Engineer: The target is a bacterial Asp23/Gls24 family envelope stress response protein: MHNHHESNQTAGNLKISREVIATIARYAALEIEGIDSLASFTSNIKGWLLKKQSARPILIELNDDLAIIDIHVNVKAGVNIPEVSEKVQATVKEAVQNMTGIAVSRVNINIAGIIFDEPPLLFSSAEQE

The starting design is an 88-residue minibinder: NRRLSRRLVKTFVGLMDGLLSFLRKAIDEGNGKEAYEFIASLMKNAFKFTKRRLKKASGYEEHLRKLKKAKREALKKLEELKEEIFNN

Predicted structure:
């Protein structure tokens, strides 16, 4: 009864680093005003079945001592997309580097969608008791 | 501003829960000792980073109190896991 592969000797530590970096990046990105959410699989059930890349919202690549972080976000309607993207890039890089000490060479922001999110006083009536 | 301060504290709480959950999984997989020092260091750095940013936002004193409370609760959980990992 064997697990897979030699992944466990070094991969254990590498997996820890990637998952942690992704966690930090997730929360850092969601902190930025104008970001609605990270892109998720649930919006692509049909693409999921066709093996459309099961795109995780955050992909981490560690090459030697450098991290490359790809983040897929949904933004709120009306935001200045270039400005929000730059804020996300800077904040994610700072958070990862300050918290982990791992150098980040690049943060790529991919806009997956735009979300209209007006407070729903008339439509959903869900806000009030 | 005040909205940023709330987001910073909420972000810290979520990050602490995520890191502790990751440490729990590492313990269950037999990697607790390897993961402990890394996760503890991350939690310490996350608090310092968040506090620094909170000082530049409005509503600092109220939210600093909440941040310190969240830190204490996270550290208590970390200590419980530490005892499980390095148990006598």
């Amino acid at each position: 009864m064997h697990n897979h592969h030699e992944s466990n000797q070094t991969a254990g530590n590498l997996k820890i680093s990637r998952e942690v970096i992704a966690t930090i990046a997730r929360y850092a990105a969601l902190e930025i005003e104008g970001i609605d959410s990270l892109a998720s699989f649930t919006s692509n059930i049909k693409g999921w079945l066709l093996k459309k890349q099961s795109a995780r919202p955050i992909l981490i690549e560690l090459n030697d001592d450098l991290a490359i972080i790809d983040i897929h976000v949904n933004v709120k309607a009306g935001v200045n997309i270039p400005e929000v993207s730059e804020k996300v890039q800077a904040t994610v890089k700072e958070a990862v580097q300050n918290m982990t000490g791992i150098a980040v060479s690049r943060v790529n922001i991919n806009i997956a969608g735009i979300i209209f999110d007006e407070p729903p006083l008339l439509f959903s009536s869900a806000e009030q008791e | 501003n005040r909205r940023l301060s709330r987001r910073l504290v909420k972000t810290f709480v979520g990050l602490m829960d995520g890191l502790l959950s990751f440490l729990r999984k590492a313990i269950d997989e037999g990697n607790g000792k390897e993961a402990y020092e890394f996760i503890a260091s991350l939690m310490k750095n996350a608090f310092k980073f968040t506090k620094r940013r909170l000082k530049k936002a409005s509503g600092y004193e109220e939210h600093l109190r909440k941040l310190k409370k969240a830190k204490r609760e996270a550290l208590k959980k970390l200590e419980e896991l530490k005892e499980e990992i390095f148990n006598n």

How does it sit on the target?

Analyst: The structures, and every gain, loss or tie, are computational estimates rather than measurements. Two binder helices meet a mostly helical surface. On the first, L15 nestles against target T23, I24, Y27 and M99, while L19 and F22 meet target V20. On the second, F38 and L42 also reach target V20, and L42, N45, A46 and F49 gather around target M99. Salt bridges join binder K25 to target E19 and binder R53 to target E31.

Engineer: The first round changes the binder from R to L at position 53. Is that predicted to bind more strongly than the start?

Analyst: No, far more weakly. Leucine cannot make arginine's salt bridge with target E31, and the variant has no reliable placement on the target. That suggests the charge pair helps position the binder. The start remains the baseline.

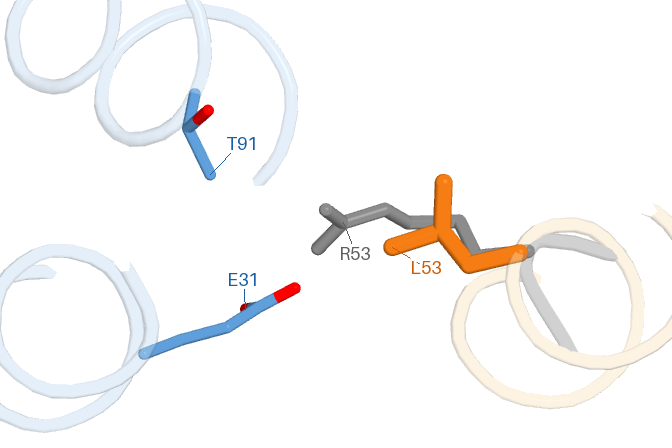
R to L at position 53, overlaid on the earlier pose, with the old side chain gray, the new one orange, and target E31 and T91 blue. These views use one predicted model apiece and draw its polar contacts as dashes; only those that persist from model to model count as bonds in the text.

Engineer: Does A to V at position 46 make a poorer predicted binder?

Analyst: No, a roughly equivalent one. Both residues rest against target M99, so there seems to be room for a little more bulk, with no reward for it. Alanine stays.

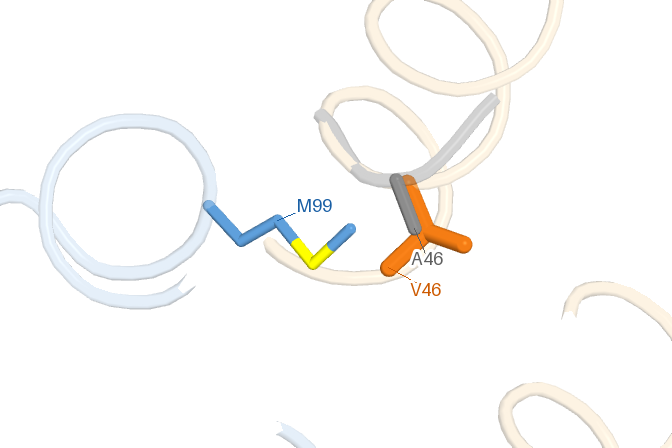
A to V at position 46, beside target M99.

Engineer: Is modelled binding impaired by F to L at position 22?

Analyst: Not at all, it's greatly enhanced. On the first helix, leucine keeps the contacts with target E19 and V20 but gives up I16. Binder T11 gains a hydrogen bond to target E31, while binder K25 comes near the similarly charged target K15. The smaller side chain may let the helix settle better than the rigid ring does. This becomes the baseline.

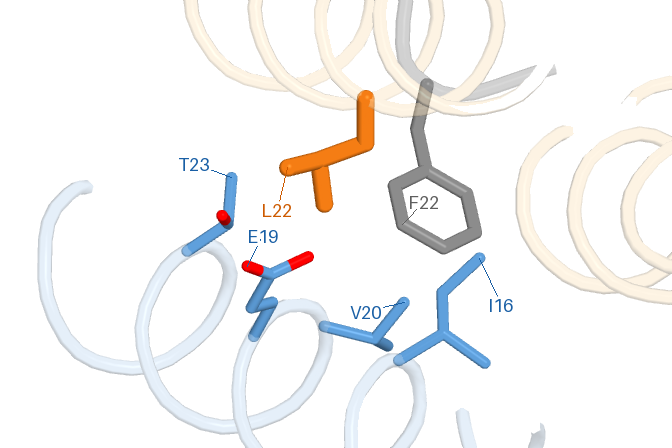
F to L at position 22, with target I16, E19, V20 and T23.

Engineer: Is the variant with N to D at position 45 expected to be stronger than that baseline?

Analyst: No, weaker. Asparagine lies against target M99 and hydrogen-bonds to its backbone, whereas aspartate only grazes it. The likely reason is that aspartate, though similar in shape, is charged and lacks the amide's hydrogen-bond donor. N45 is kept.

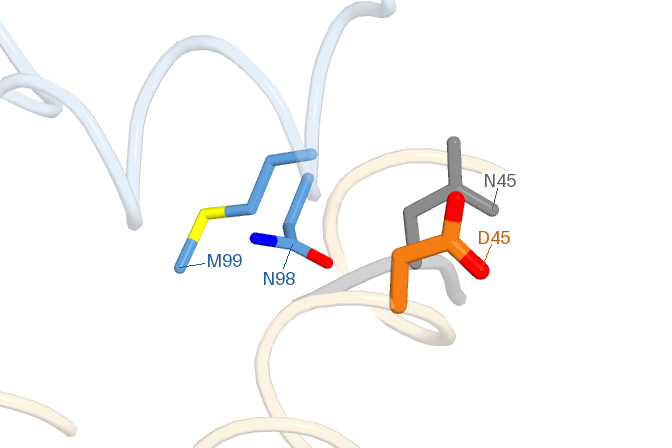
N to D at position 45, near target N98 and M99.

Engineer: Is L to D at position 15 a poorer binder in the predictions?

Analyst: Yes, much poorer. Leucine sits among target T23, I24, Y27 and M99, and with aspartate no dependable bound arrangement emerges. Burying a charge in this largely hydrophobic patch probably strips away its water with little in return. Leucine stays.

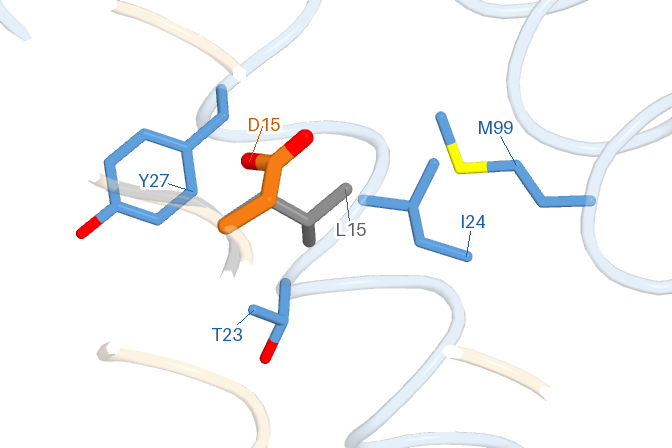
L to D at position 15, overlaid on the earlier pose with target T23, I24, Y27 and M99.

Engineer: Does F to A at position 49 impair computed binding?

Analyst: Yes, severely. The ring on the second helix covers target E94, A95, N98 and M99, and alanine holds none of them. Binder R52 also loses its hydrogen bond to target N98. New salt bridges from binder R3 and R7 to target E33, and a contact between binder T11 and target L30, apparently cannot replace that broad coverage. The change is dropped.

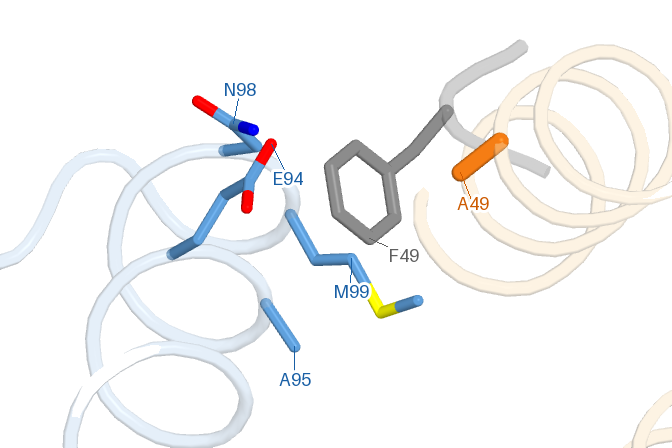
F to A at position 49, facing target E94, A95, N98 and M99.

Engineer: Would R to F at position 53 be a stronger predicted binder?

Analyst: No, a far weaker one. The salt bridge to target E31 gives way to a glancing touch on target E94. Binder F38 loses target V20, and binder R52 loses its bond to target N98. Since leucine and phenylalanine both fare badly, this site appears to need arginine's charge more than bulk. R53 remains.

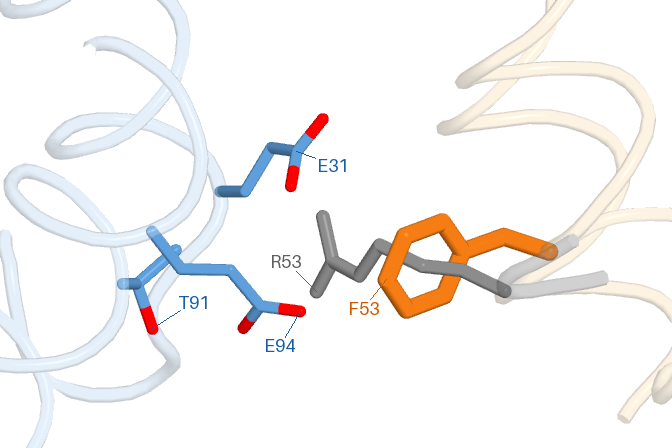
R to F at position 53, with target E31, T91 and E94.

Engineer: Is G to Y at position 14 expected to bind more poorly?

Analyst: No, about equally. In the baseline, this first-helix glycine hardly reaches target Y27. Tyrosine leans against that ring, but the added contact brings no clear benefit, and glycine stays.

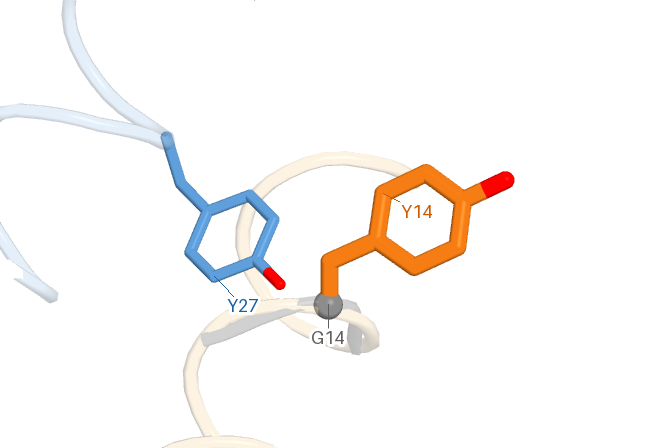
G to Y at position 14, next to target Y27.

Engineer: And is binding impaired by G to L at position 14?

Analyst: No, it's predicted to be preserved. Leucine also makes fuller contact with target Y27 than glycine does. The position seems tolerant of both aromatic and aliphatic side chains, and the baseline is unchanged.

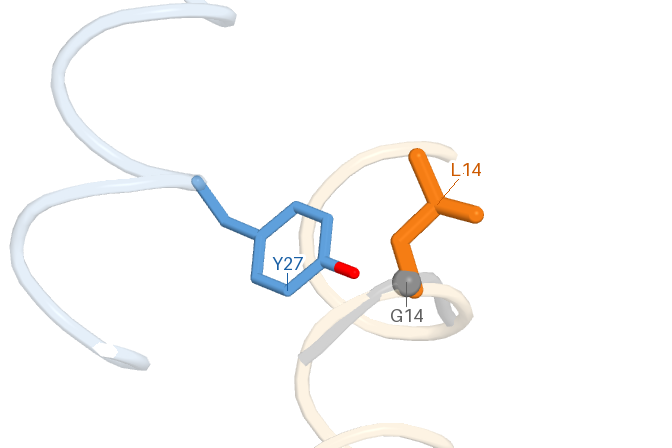
G to L at position 14, next to target Y27.

Engineer: Does F to A at position 38 give stronger modelled binding?

Analyst: No, much the same. This second-helix position loses its contacts with target I16 and V20. Meanwhile binder R7 pairs with target E33, and binder K25 moves clear of target K15. Those shifts may compensate, or the ring may contribute little. F38 is retained.

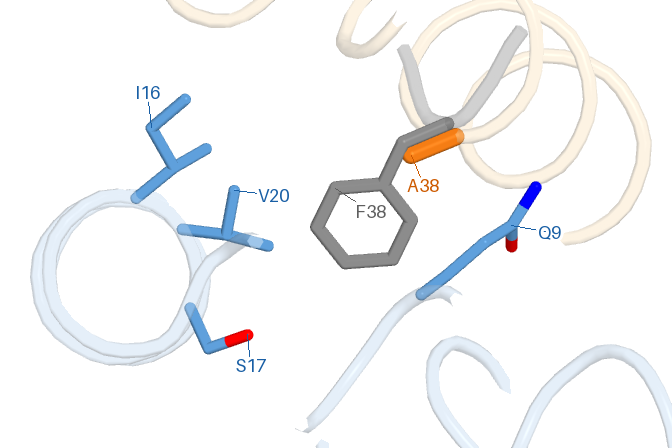
F to A at position 38, with target Q9, I16, S17 and V20.

Engineer: Is the variant with A to F at position 46 a poorer binder?

Analyst: Yes, it's predicted to be far poorer. The ring still meets target M99, but binder N45 loses both its contact and its backbone hydrogen bond there, and binder T11 loses its bond to target E31. Binder L8 and L42 gain contacts with target E31 and M99, respectively. Since valine is tolerated, phenylalanine is probably too large and displaces its neighbours. Alanine stays.

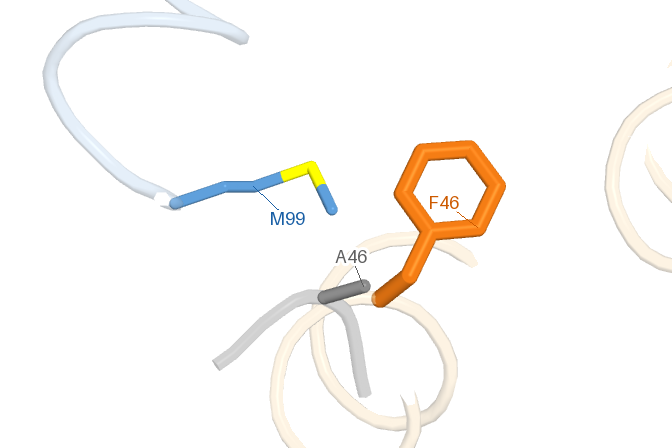
A to F at position 46, beside target M99.

Engineer: Does predicted binding suffer with E to Q at position 34?

Analyst: No, it's preserved. Neither residue makes a lasting target contact from this spot on the second helix, which may be why removing the charge matters little. Binder R3 gains a salt bridge to target E33, but the change is not carried forward.

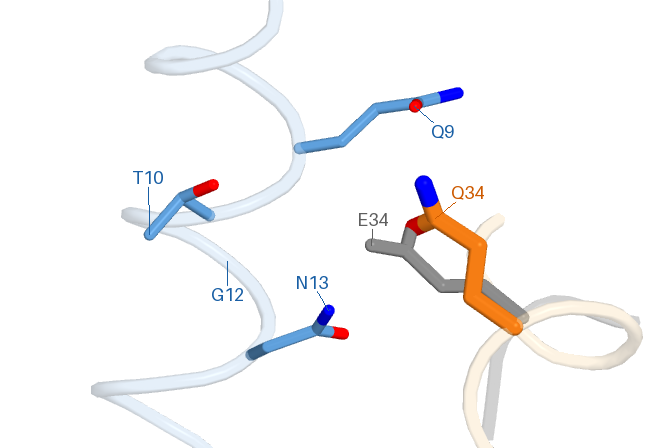
E to Q at position 34, with target Q9, T10, G12 and N13.

Engineer: Is A to F at position 35 computed to be stronger than the baseline?

Analyst: No, equivalent. Alanine just brushes target I16, while phenylalanine lies against both N13 and I16. Binder F38 loses I16, so one contact may simply replace another. Binder R3 and R7 pair with target E33, binder T11 meets target L30, and binder K25 leaves target K15, all without net benefit. A35 stays.

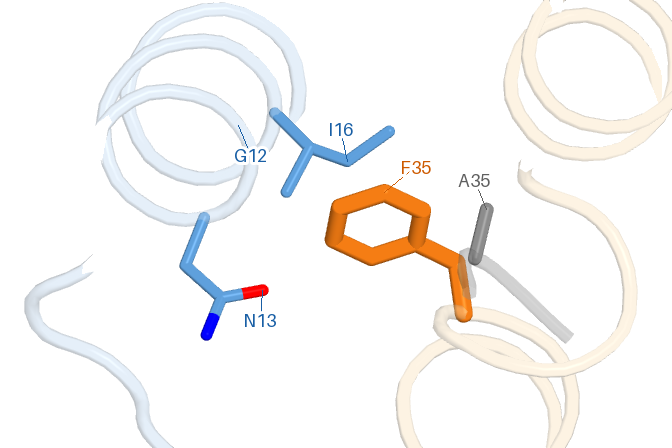
A to F at position 35, near target G12, N13 and I16.

Engineer: Does F to V at position 38 make a poorer binder?

Analyst: No, a comparable one in the predictions. Like alanine, valine lets go of target I16 and V20, which supports the idea that the ring is dispensable. The baseline holds.

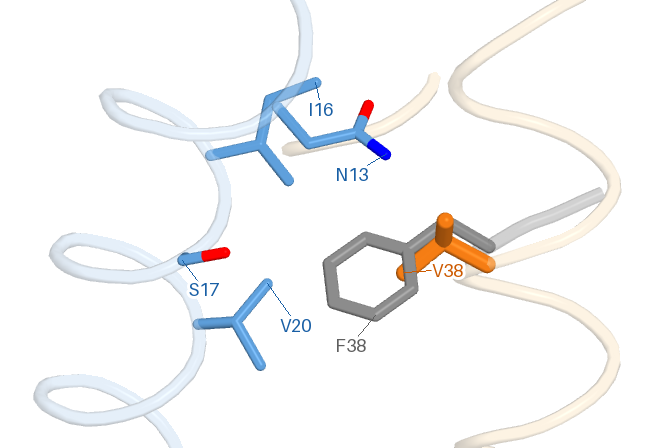
F to V at position 38, with target N13, I16, S17 and V20.

Engineer: Is modelled binding impaired by T to K at position 11?

Analyst: Yes, impaired. This first-helix threonine touches target E31 and hydrogen-bonds to it. Lysine lies along target L30 and E31 but forms neither that bond nor a salt bridge. An opposite charge seems insufficient without suitable geometry, and T11 is kept.

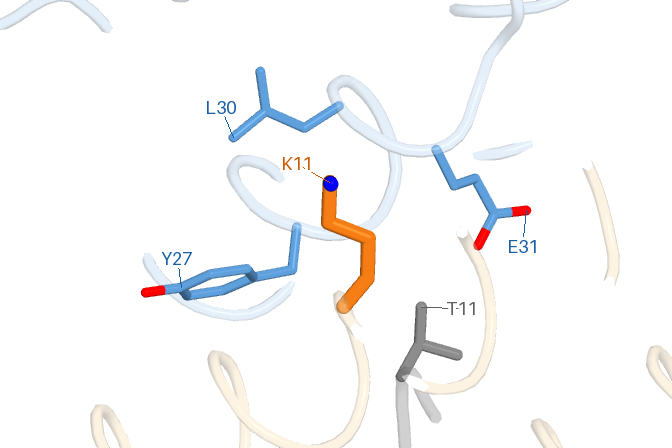
T to K at position 11, with target Y27, L30 and E31.

Engineer: Is G to T at position 18 expected to bind more strongly?

Analyst: No, more weakly. Glycine scarcely touches target T23, whereas threonine presses against it and hydrogen-bonds to target Y27. However, binder L15 loses target T23, and binder T11 loses its bond to target E31. The added side chain may prop the first helix away from its preferred seat. Glycine remains.

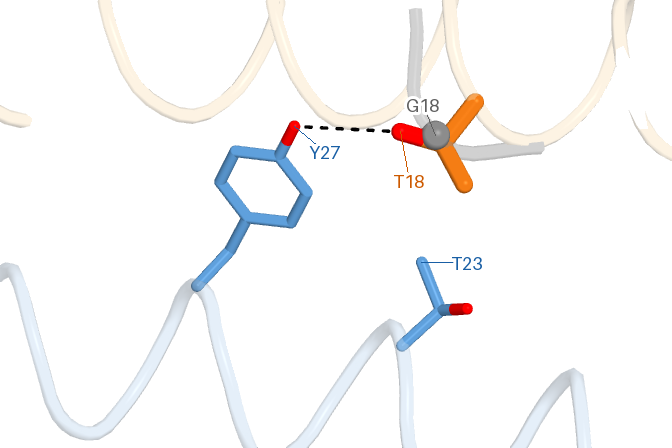
G to T at position 18, facing target T23 and Y27.

Engineer: Is L to V at position 42 a poorer predicted binder?

Analyst: No, it is a better one. In the baseline, leucine meets target V20 and T100, and valine adds M99. Binder L19, A35 and F38 gain contacts with target V20, I16 and S17, respectively, although F38 leaves I16 and binder T11 loses its bond to target E31. A shorter hydrophobic side chain plausibly lets the second helix sit closer. This becomes the baseline.

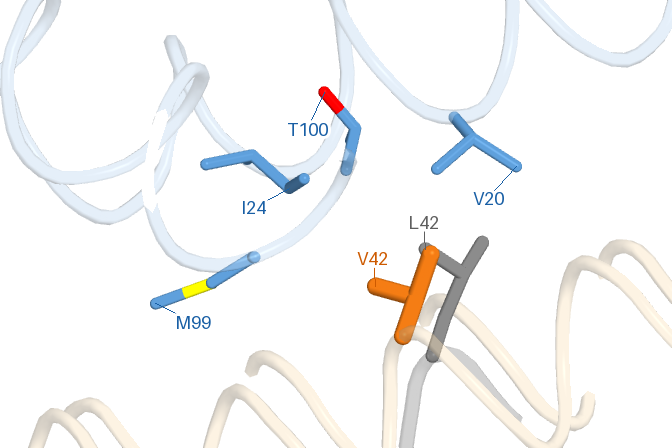
L to V at position 42, among target V20, I24, M99 and T100.

Engineer: On that baseline, does F to I at position 38 impair binding?

Analyst: No, predicted binding is preserved. Contacts with target S17, V20 and T100 are exchanged for I16. Binder V42 loses target T100, while binder T11 regains its bond to target E31. Position 38 again looks permissive, and phenylalanine stays.

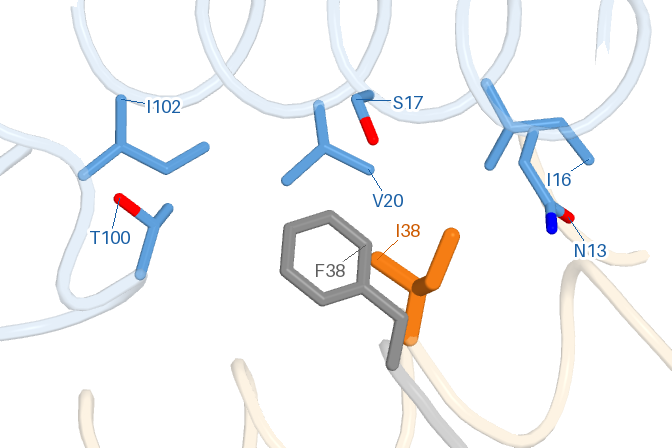
F to I at position 38, with target N13, I16, S17, V20, T100 and I102.

Engineer: Which design ranks best overall?

Analyst: The one carrying F to L at position 22 and L to V at position 42, which is predicted to bind far better than the start, with a confidently modelled interface: NRRLSRRLVKTFVGLMDGLLSLLRKAIDEGNGKEAYEFIASVMKNAFKFTKRRLKKASGYEEHLRKLKKAKREALKKLEELKEEIFNN

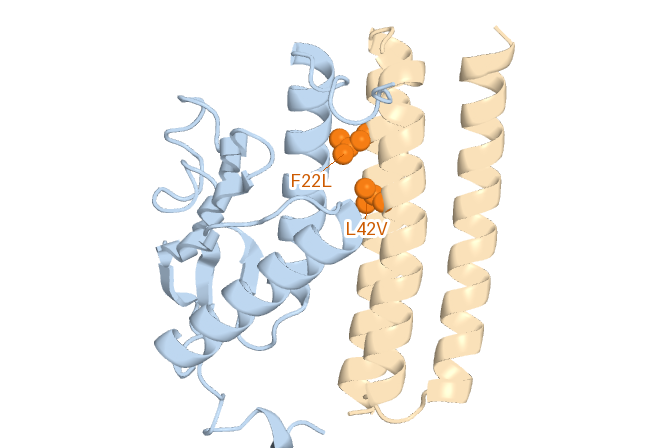
The final complex, with the target pale blue, the binder pale orange, and the changed binder side chains L22 and V42 as orange spheres.

Engineer: So what does this target want from a binder?

Analyst: The predictions favor three apparent anchors: hydrophobic L15 against target T23, I24, Y27 and M99, a broad ring at 49 over target E94, A95, N98 and M99, and positively charged R53 opposite target E31. In support, they favor an amide at binder position 45 for the backbone of target M99, and threonine over lysine at 11, although threonine's hydrogen bond is absent from the best design.

Around target V20, they favor moderately sized hydrophobic side chains, leucine at binder position 22 and valine at 42. Small residues suit two other binder positions: glycine at 18, and alanine or valine at 46. Positions 14, 34, 35 and 38 accept the changes tried without improving, so an extra contact alone does not imply a gain. The predictions argue against an acid at 15 or 45, cutting 49 back to alanine, a hydrophobic replacement at 53, and crowding at 18 or 46.